# Fitting a minibinder to an exposed hydrophobic patch

An exposed patch of leucine, valine, proline and aromatic rings poses a chemical problem: a binder must cover the greasy surface while satisfying the backbone groups and arginines along its rim. Here the patch belongs to an Actinomycetes protein of the polyketide cyclase / dehydrase and lipid transport family, and the binder has 65 residues.

The target, possibly one domain of a larger protein: MSPDATGQIEVSAAPAKVYALVSDPGALAGAATEYCGHRWLGGATGPAVGAKFRGSNRRGVRRWSTTVVITAADAGRRFAFDVKLGPIPVSRWEYVIEPAGDGCVVTESMWDQRPGWFTPLTVVATGVKDRSVTNRVNIGETLARLKSAVE

The starting binder: GLFRLTPEAAEALRSGRPLDRSSVRLEDGASVDAFLAAVERYREAVAEDGSDPEEAYEEFGFFPN

Predicted structure:
Amino acid sequence: MSPDATGQIEVSAAPAKVYALVSDPGALAGAATEYCGHRWLGGATGPAVGAKFRGSNRRGVRRWSTTVVITAADAGRRFAFDVKLGPIPVSRWEYVIEPAGDGCVVTESMWDQRPGWFTPLTVVATGVKDRSVTNRVNIGETLARLKSAVE
Amino acid sequence: GLFRLTPEAAEALRSGRPLDRSSVRLEDGASVDAFLAAVERYREAVAEDGSDPEEAYEEFGFFPN
Repeated sequence: MSPDATGQIEVSAAPAKVYALVSDPGALAGAATEYCGHRWLGGATGPAVGAKFRGSNRRGVRRWSTTVVITAADAGRRFAFDVKLGPIPVSRWEYVIEPAGDGCVVTESMWDQRPGWFTPLTVVATGVKDRSVTNRVNIGETLARLKSAVE
Repeated sequence: GLFRLTPEAAEALRSGRPLDRSSVRLEDGASVDAFLAAVERYREAVAEDGSDPEEAYEEFGFFPN
């Protein structure tokens, strides 16, 4: 399946350093545009497959929270997770980190998982009418901030 | 601009009470009917899942603070 939004950036830092940032919800919040905080759930203390956290998000005056379930935690190579609102799937996210020369190439991708009937509710909650356009911009900003943070 | 709920509508949504169409105002490009239908289906999904309704609705953050 092709992602609904994707972006890529070259980073002059080791794959492990990039992975440490993207796999740490607290650190990732500093680079993200909408995502701004987290709380681990169910006794989880760090990023492992199946671990869950509640993510806090904002856009202007709008705030919402989501449940994040980690689906891949391949150190230095790949970090992925699913995002839900209550029982409803929202999105799938993936960071792929590939060695390149003395650094790496980082690809951030997302897939919209929302059933069609759910979209209007998320538009009201977040203020975003075209999620693909907004996500592409957000991905680009996140990757640029990530690059700045690790270099 | 985009949609905002009145405090009364936000509280109705949070508490699972019926949401009155007149209490919801959406700007261009948004459908009140589609939004209300989505709220109803979400309430049904939460009930079917057995989730705590108050916890499930807190995730949307529609409430004024």

All structures and binding changes here are computed predictions, not observations.

In the starting design, our first running best, the binder's second helix lays Phe35, Ala38, Val39 and Tyr42 around target Leu121. Its third helix adds Phe60 and a backbone hydrogen bond between Glu59 and target Ser65. Each variant mutates the running best and replaces it only if predicted to bind better.

## Leu2 to Val, Asp49 to Asn, Glu55 to Arg

Do these mutations bring about stronger binding than that of the running best? No, predicted binding weakens. Leu2 only grazes the target, Asp49 rests against target Pro87, and Glu55 lies near target Arg54. A second arginine there might be repelled, but the variant's placement is uncertain.

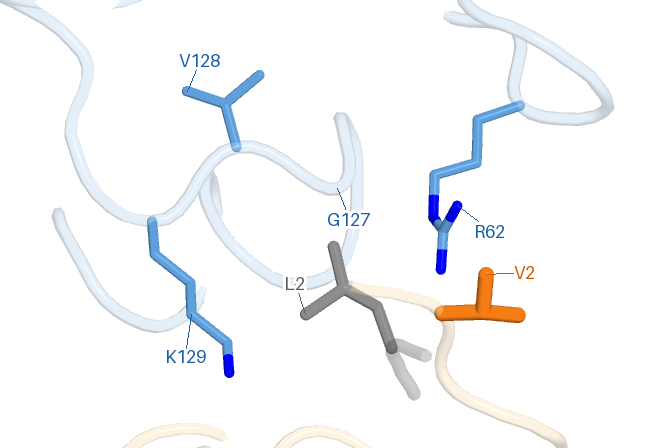
Leu2 to Val on the earlier pose, with the old side chain gray, the new one orange, and target residues including Arg62 and Lys129 blue. Only one of the repeated predictions is pictured each time, with dashes for its possible hydrogen bonds; the text counts only contacts that most of the models share.

## Asp28 to Glu, Asp49 to Thr

If we introduce this pair, does binding go down? Yes, it is predicted to drop. Asp28 has a backbone hydrogen bond to target Lys129, and Asp49 meets target Pro87. Threonine may suit the helix poorly, though no dependable pose shows what changes.

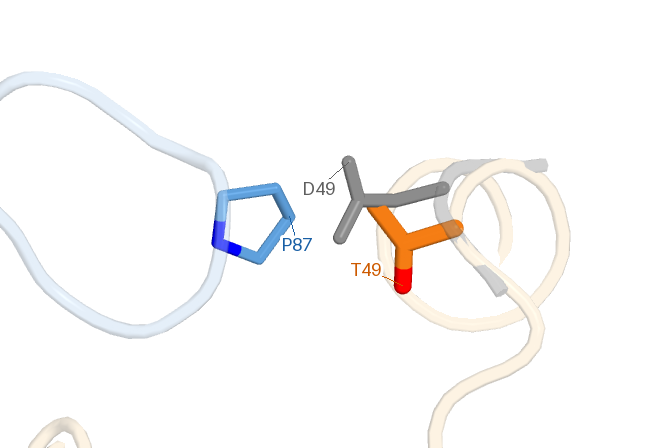
Asp49 to Thr on the earlier pose, beside target Pro87.

## Leu2 to Ser, Phe3 to Trp, Tyr42 to Val

Should this be considered a gain-of-binding variant? No, it loses predicted binding. Leu2 is peripheral, but Phe3 touches target Val124, and Tyr42 spans target Pro87, Ile88, Trp117, Phe118 and Leu121. The new contacts are unresolved; valine probably cannot cover as much.

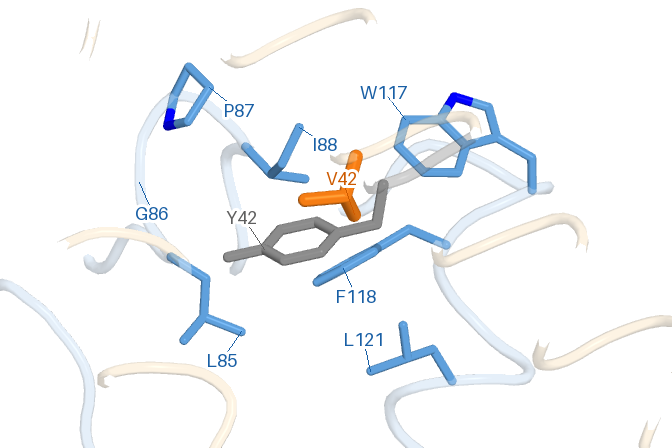
Tyr42 to Val among target Pro87, Ile88 and Phe118.

## Ala38 to Val, Phe60 to Trp

What would you anticipate from these two mutations? The prediction is a decline. Ala38 nestles against target Trp117 and Leu121, and Phe60 against target Leu85, Phe118 and Leu121. Both replacements are larger, so crowding is plausible, although their positions remain unclear.

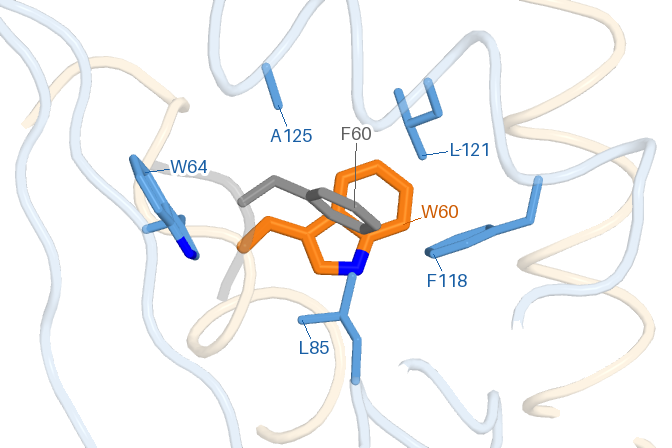
Phe60 to Trp near target Trp64, Leu85 and Phe118.

## Gly29 to Arg, Phe60 to Trp

Does this pairing strengthen binding? No, predicted binding roughly matches the running best, which stays. Gly29 has no consistent target contact, and the variant cannot be placed reliably. The result suggests that Val38 causes the previous loss, unless Arg29 offsets a cost of tryptophan.

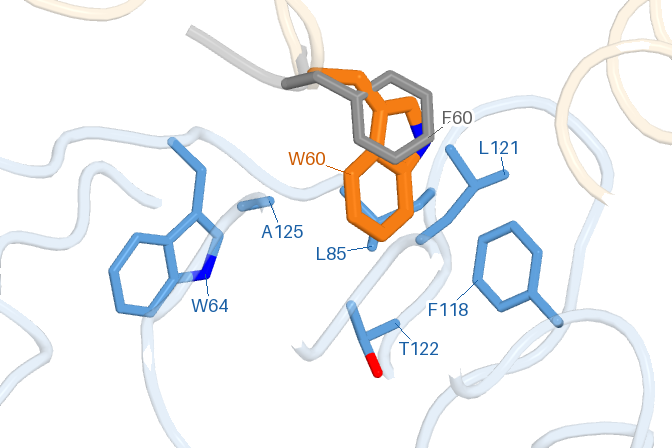
Phe60 to Trp near target Leu121, Thr122 and Ala125.

## Asp28 to Glu, Arg41 to Glu

If both glutamates go in, does binding fall? Yes, computed binding falls. Asp28 hydrogen-bonds through backbone to target Lys129, while Arg41 lies against target Trp117. Arginine generally suits an aromatic face better than glutamate does, a possible explanation given no firm new structure.

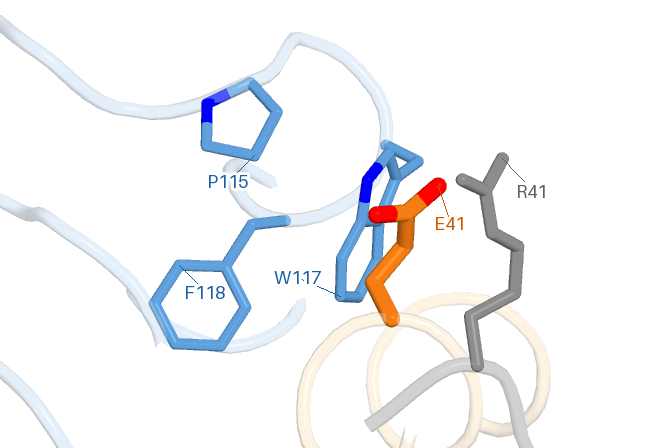
Arg41 to Glu on the earlier pose, near target Trp117 and Phe118.

## Glu59 to Lys

Does Glu59 to Lys count as a gain? No, it is a predicted loss. Besides pairing with target Ser65, Glu59 contacts target Leu85 and hydrogen-bonds to the backbone of target Gly86. Lysine's position is uncertain, but its positive charge may be unwelcome near target Arg54.

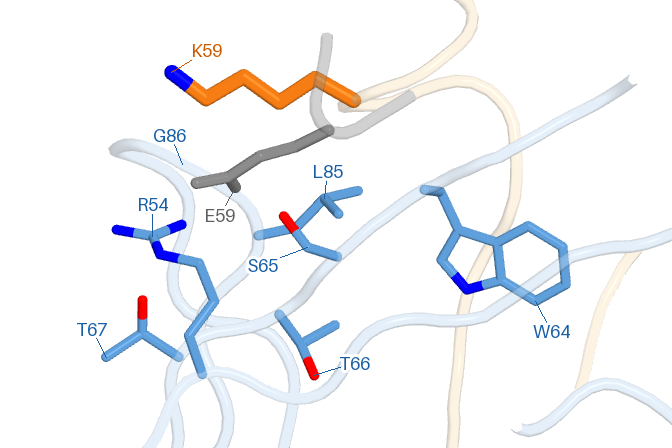
Glu59 to Lys near target Arg54, Ser65 and Gly86.

## Tyr42 to Lys

What would you expect from Tyr42 to Lys? Modelled binding declines. This lone mutation shows that the position matters. No clear pose emerges, but a flexible, charged chain is probably a poor substitute for a ring between target Pro87 and Phe118.

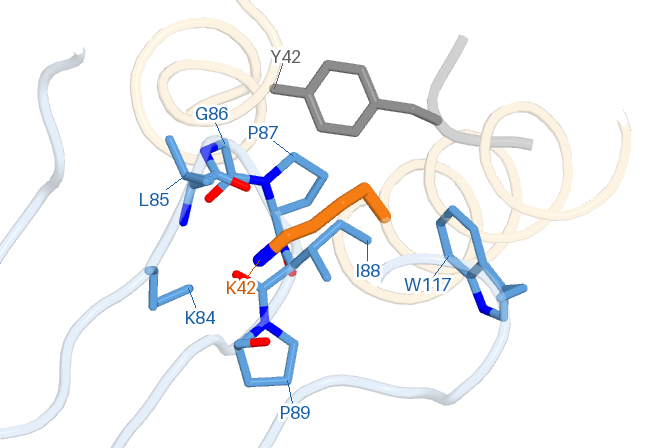
Tyr42 to Lys on the earlier pose, near target Pro87, Ile88 and Trp117.

## Tyr42 to Ile

Does Tyr42 to Ile produce stronger binding? No, predicted binding weakens, again without a settled pose. Hydrophobicity alone seems insufficient: reaching from target Pro87 to Leu121 may take a broad, flat ring.

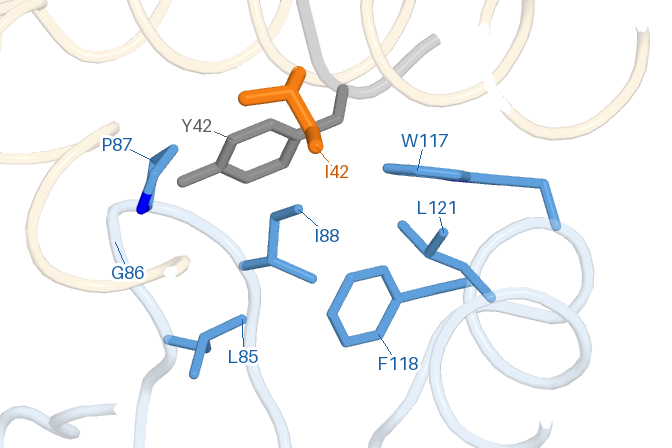
Tyr42 to Ile among target Pro87, Phe118 and Leu121.

## Phe3 to Asp, Arg41 to Tyr

With these mutations, does binding go down? Yes, it drops in the prediction. Aspartate removes the ring that meets target Val124, and tyrosine replaces the arginine beside target Trp117. With the new contacts unknown, either could be responsible.

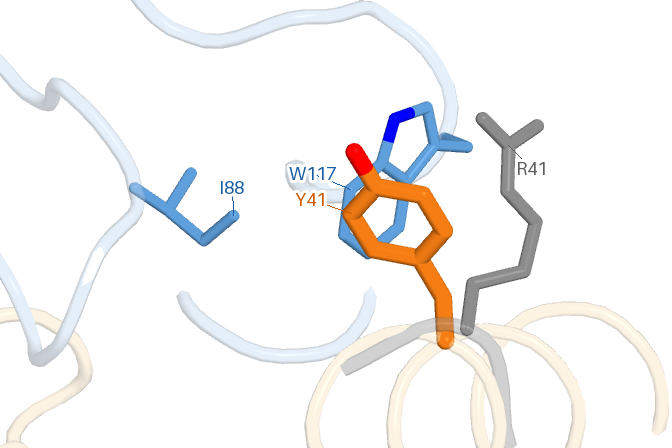
Arg41 to Tyr on the earlier pose, near target Ile88 and Trp117.

## Ala38 to Asn, Arg41 to Ile, Glu59 to Asn

Is this a gain-of-binding variant? No, it loses computed binding. Ala38 and Arg41 both touch target Trp117, and Glu59 reaches target Gly86. Asparagine may be too bulky at 38 or too short at 59, but the geometry is too doubtful to tell.

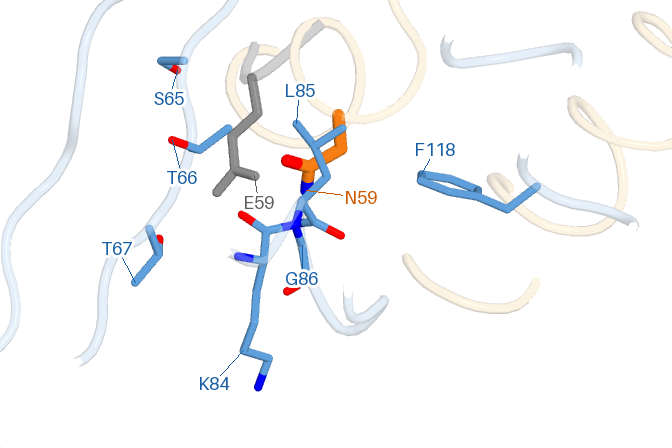
Glu59 to Asn on the earlier pose, near target Ser65, Leu85 and Gly86.

## Arg4 to Trp, Ala45 to Ser

What outcome would you anticipate here? A predicted decline. Arg4 only brushes target Val61, as Ala45 does target Pro87 and Ile88. These faint contacts do not explain the loss, and the variant has no trustworthy pose.

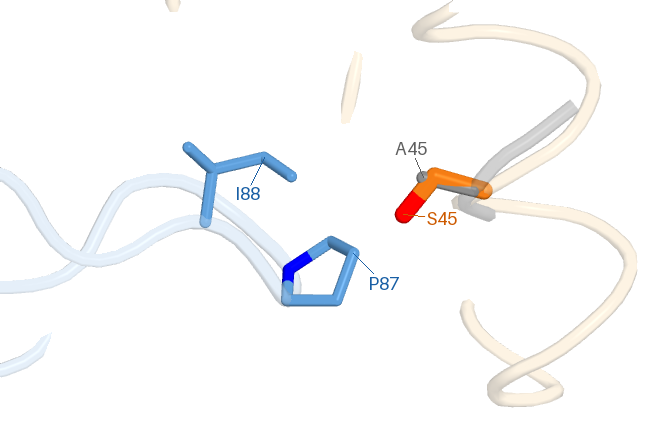
Ala45 to Ser on the earlier pose, beside target Pro87 and Ile88.

## Glu59 to Gln

Does Glu59 to Gln bring about stronger binding? Yes, stronger binding is predicted. Glutamine keeps the hydrogen bonds to target Ser65 and Gly86, adds another to the Ser65 backbone, and leans on target Arg54 and Ser65 instead of Leu85. It has glutamate's reach but can also donate hydrogen bonds, which probably suits this exposed backbone. Gln59 joins the running best.

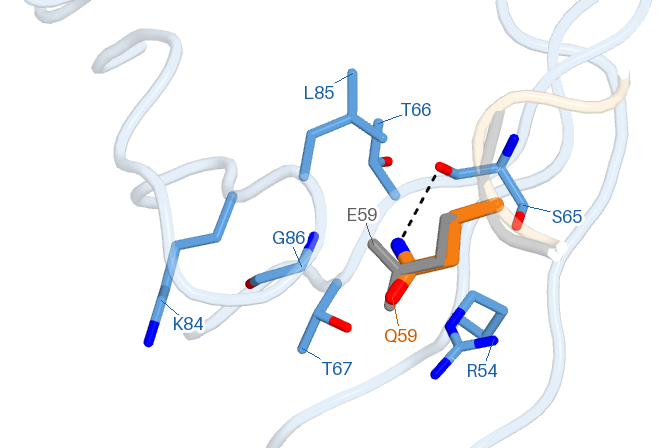
Glu59 to Gln near target Arg54, Ser65 and Gly86.

## Phe35 to Met, Phe63 to Val

If we replace both rings, does binding go down? Yes, predicted binding drops sharply. In the running best, Phe35 covers target Pro120, Leu121 and Val124, while Phe63 meets target Val61 and Arg62. Lost coverage at either site could matter, though the new arrangement is undetermined.

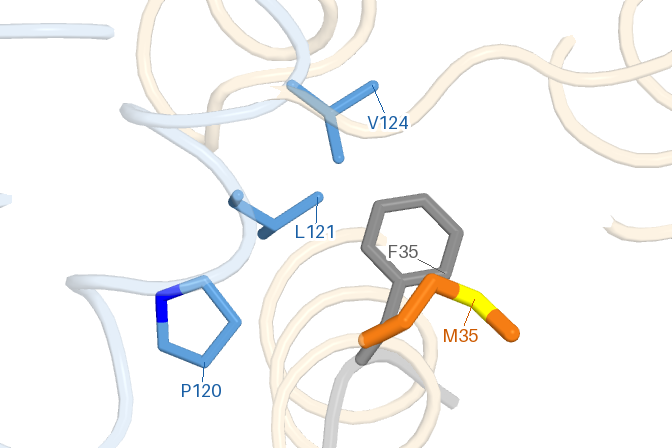
Phe35 to Met on the earlier pose, near target Pro120, Leu121 and Val124.

## Ala34 to Glu, Phe35 to His, Ala45 to Val

Should this trio count as a gain? No, modelled binding is weaker. Ala34 and Phe35 both contact target Pro120, while Ala45 is marginal. The pose is unreliable, but polar replacements at 34 and 35 probably suit that nonpolar surface poorly.

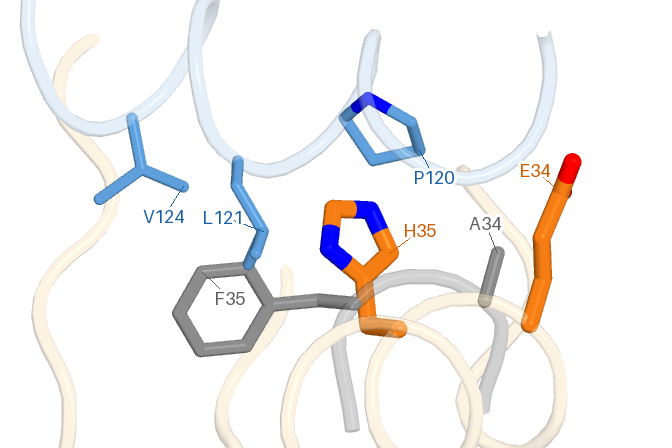
Phe35 to His and Ala34 to Glu near target Pro120, Leu121 and Val124.

## Val39 to Gly, Asp49 to Asn, Phe60 to Lys

What would you expect of this combination? A steep predicted decline. Val39 and Phe60 both touch target Leu121, and Asp49 touches target Pro87. Glycine may loosen the helix and lysine may bury a charge, though no reliable structure confirms either.

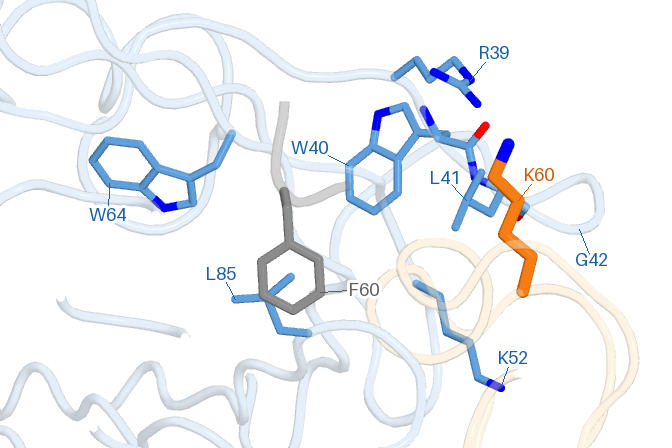
Phe60 to Lys on the earlier pose, with target Trp40, Trp64 and Leu85.

## Ala38 to Ser, Phe60 to Ile

Does this pair bind more strongly than the running best? Yes, computed binding strengthens. Ser38 stays small while adding hydrogen bonds to the backbone of target Trp117 and Leu121. Ile60 keeps target Leu85 and Leu121 but gives up target Phe118 and Ala125.

Elsewhere, Phe62 gains contact with target Leu121, Tyr42 loses target Trp117, and Gln59 loses its extra bond to target Ser65. Serine's bonds may outweigh the losses, but neither mutation is tested alone. Both carry forward.

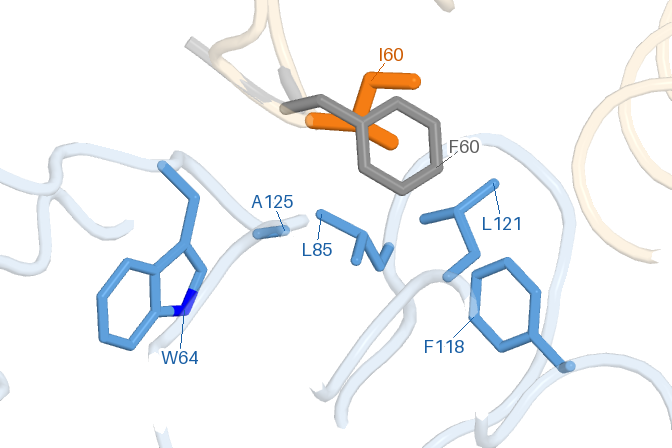
Phe60 to Ile near target Leu85, Phe118 and Leu121.

## Tyr42 to Phe, Glu55 to Asp, Phe62 to Leu

If we introduce these three, does binding go down? No, predicted binding rises greatly. Phe42 keeps the ring's contacts and adds target Leu85. Asp55 forms a salt bridge with target Arg54, where Glu55 has no lasting contact. Leu62 holds target Val124 and Ala125 but releases Leu121.

Elsewhere, Leu2 gains contact with target Arg63, while Phe3 and Asp28 gain backbone hydrogen bonds to target Val61 and Lys129, respectively. Better packing and charge pairing may both contribute, and all three mutations are kept.

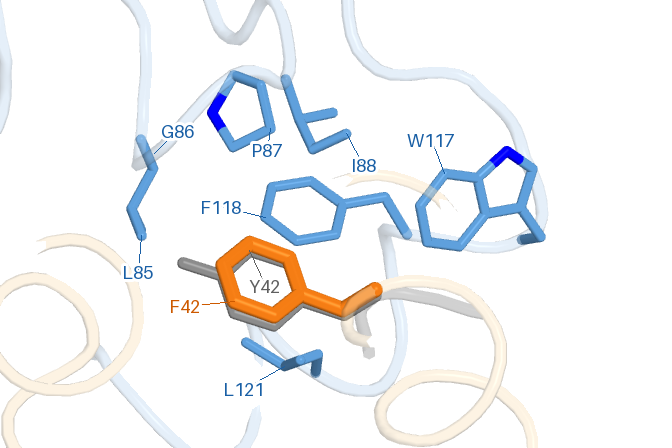
Tyr42 to Phe among target Leu85, Pro87, Ile88 and Phe118.

## What this target wants

The overall best carries Ser38, Phe42, Asp55, Gln59, Ile60 and Leu62. It has a confidently modelled interface and is predicted to bind far better than the start.

Its sequence: GLFRLTPEAAEALRSGRPLDRSSVRLEDGASVDAFLASVERFREAVAEDGSDPEDAYEQIGLFPN

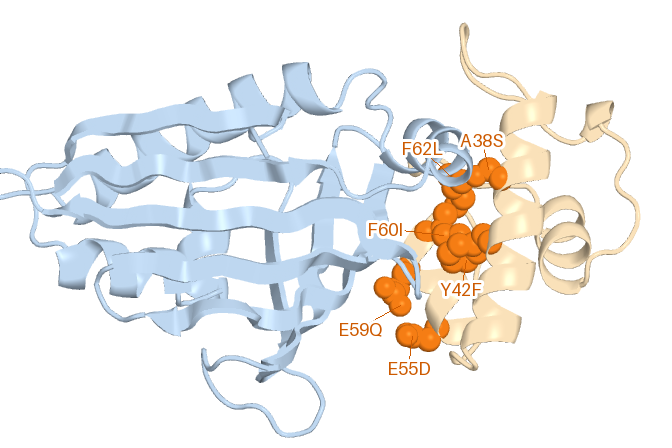
The final complex, with the target pale blue, the binder pale orange and mutated side chains as orange spheres.

The predictions favor hydrophobic cover for target Leu85, Pro87, Leu121 and Val124: aromatic rings at binder positions 42 and probably 35 and 3, supported by aliphatic side chains at 39, 60 and 62. For polar contacts, they favor glutamine at 59 beside the target's backbone, a small hydrogen-bond donor at 38, and aspartate at 55 facing target Arg54. Arg41 remains against target Trp117.

They disfavor lysine or isoleucine at 42 and lysine at 59, each tested alone. Combined mutations also caution, less firmly, against bulk at 38, glycine at 39, and charge at 3, 34 or 60, where the binder faces the target's nonpolar surface.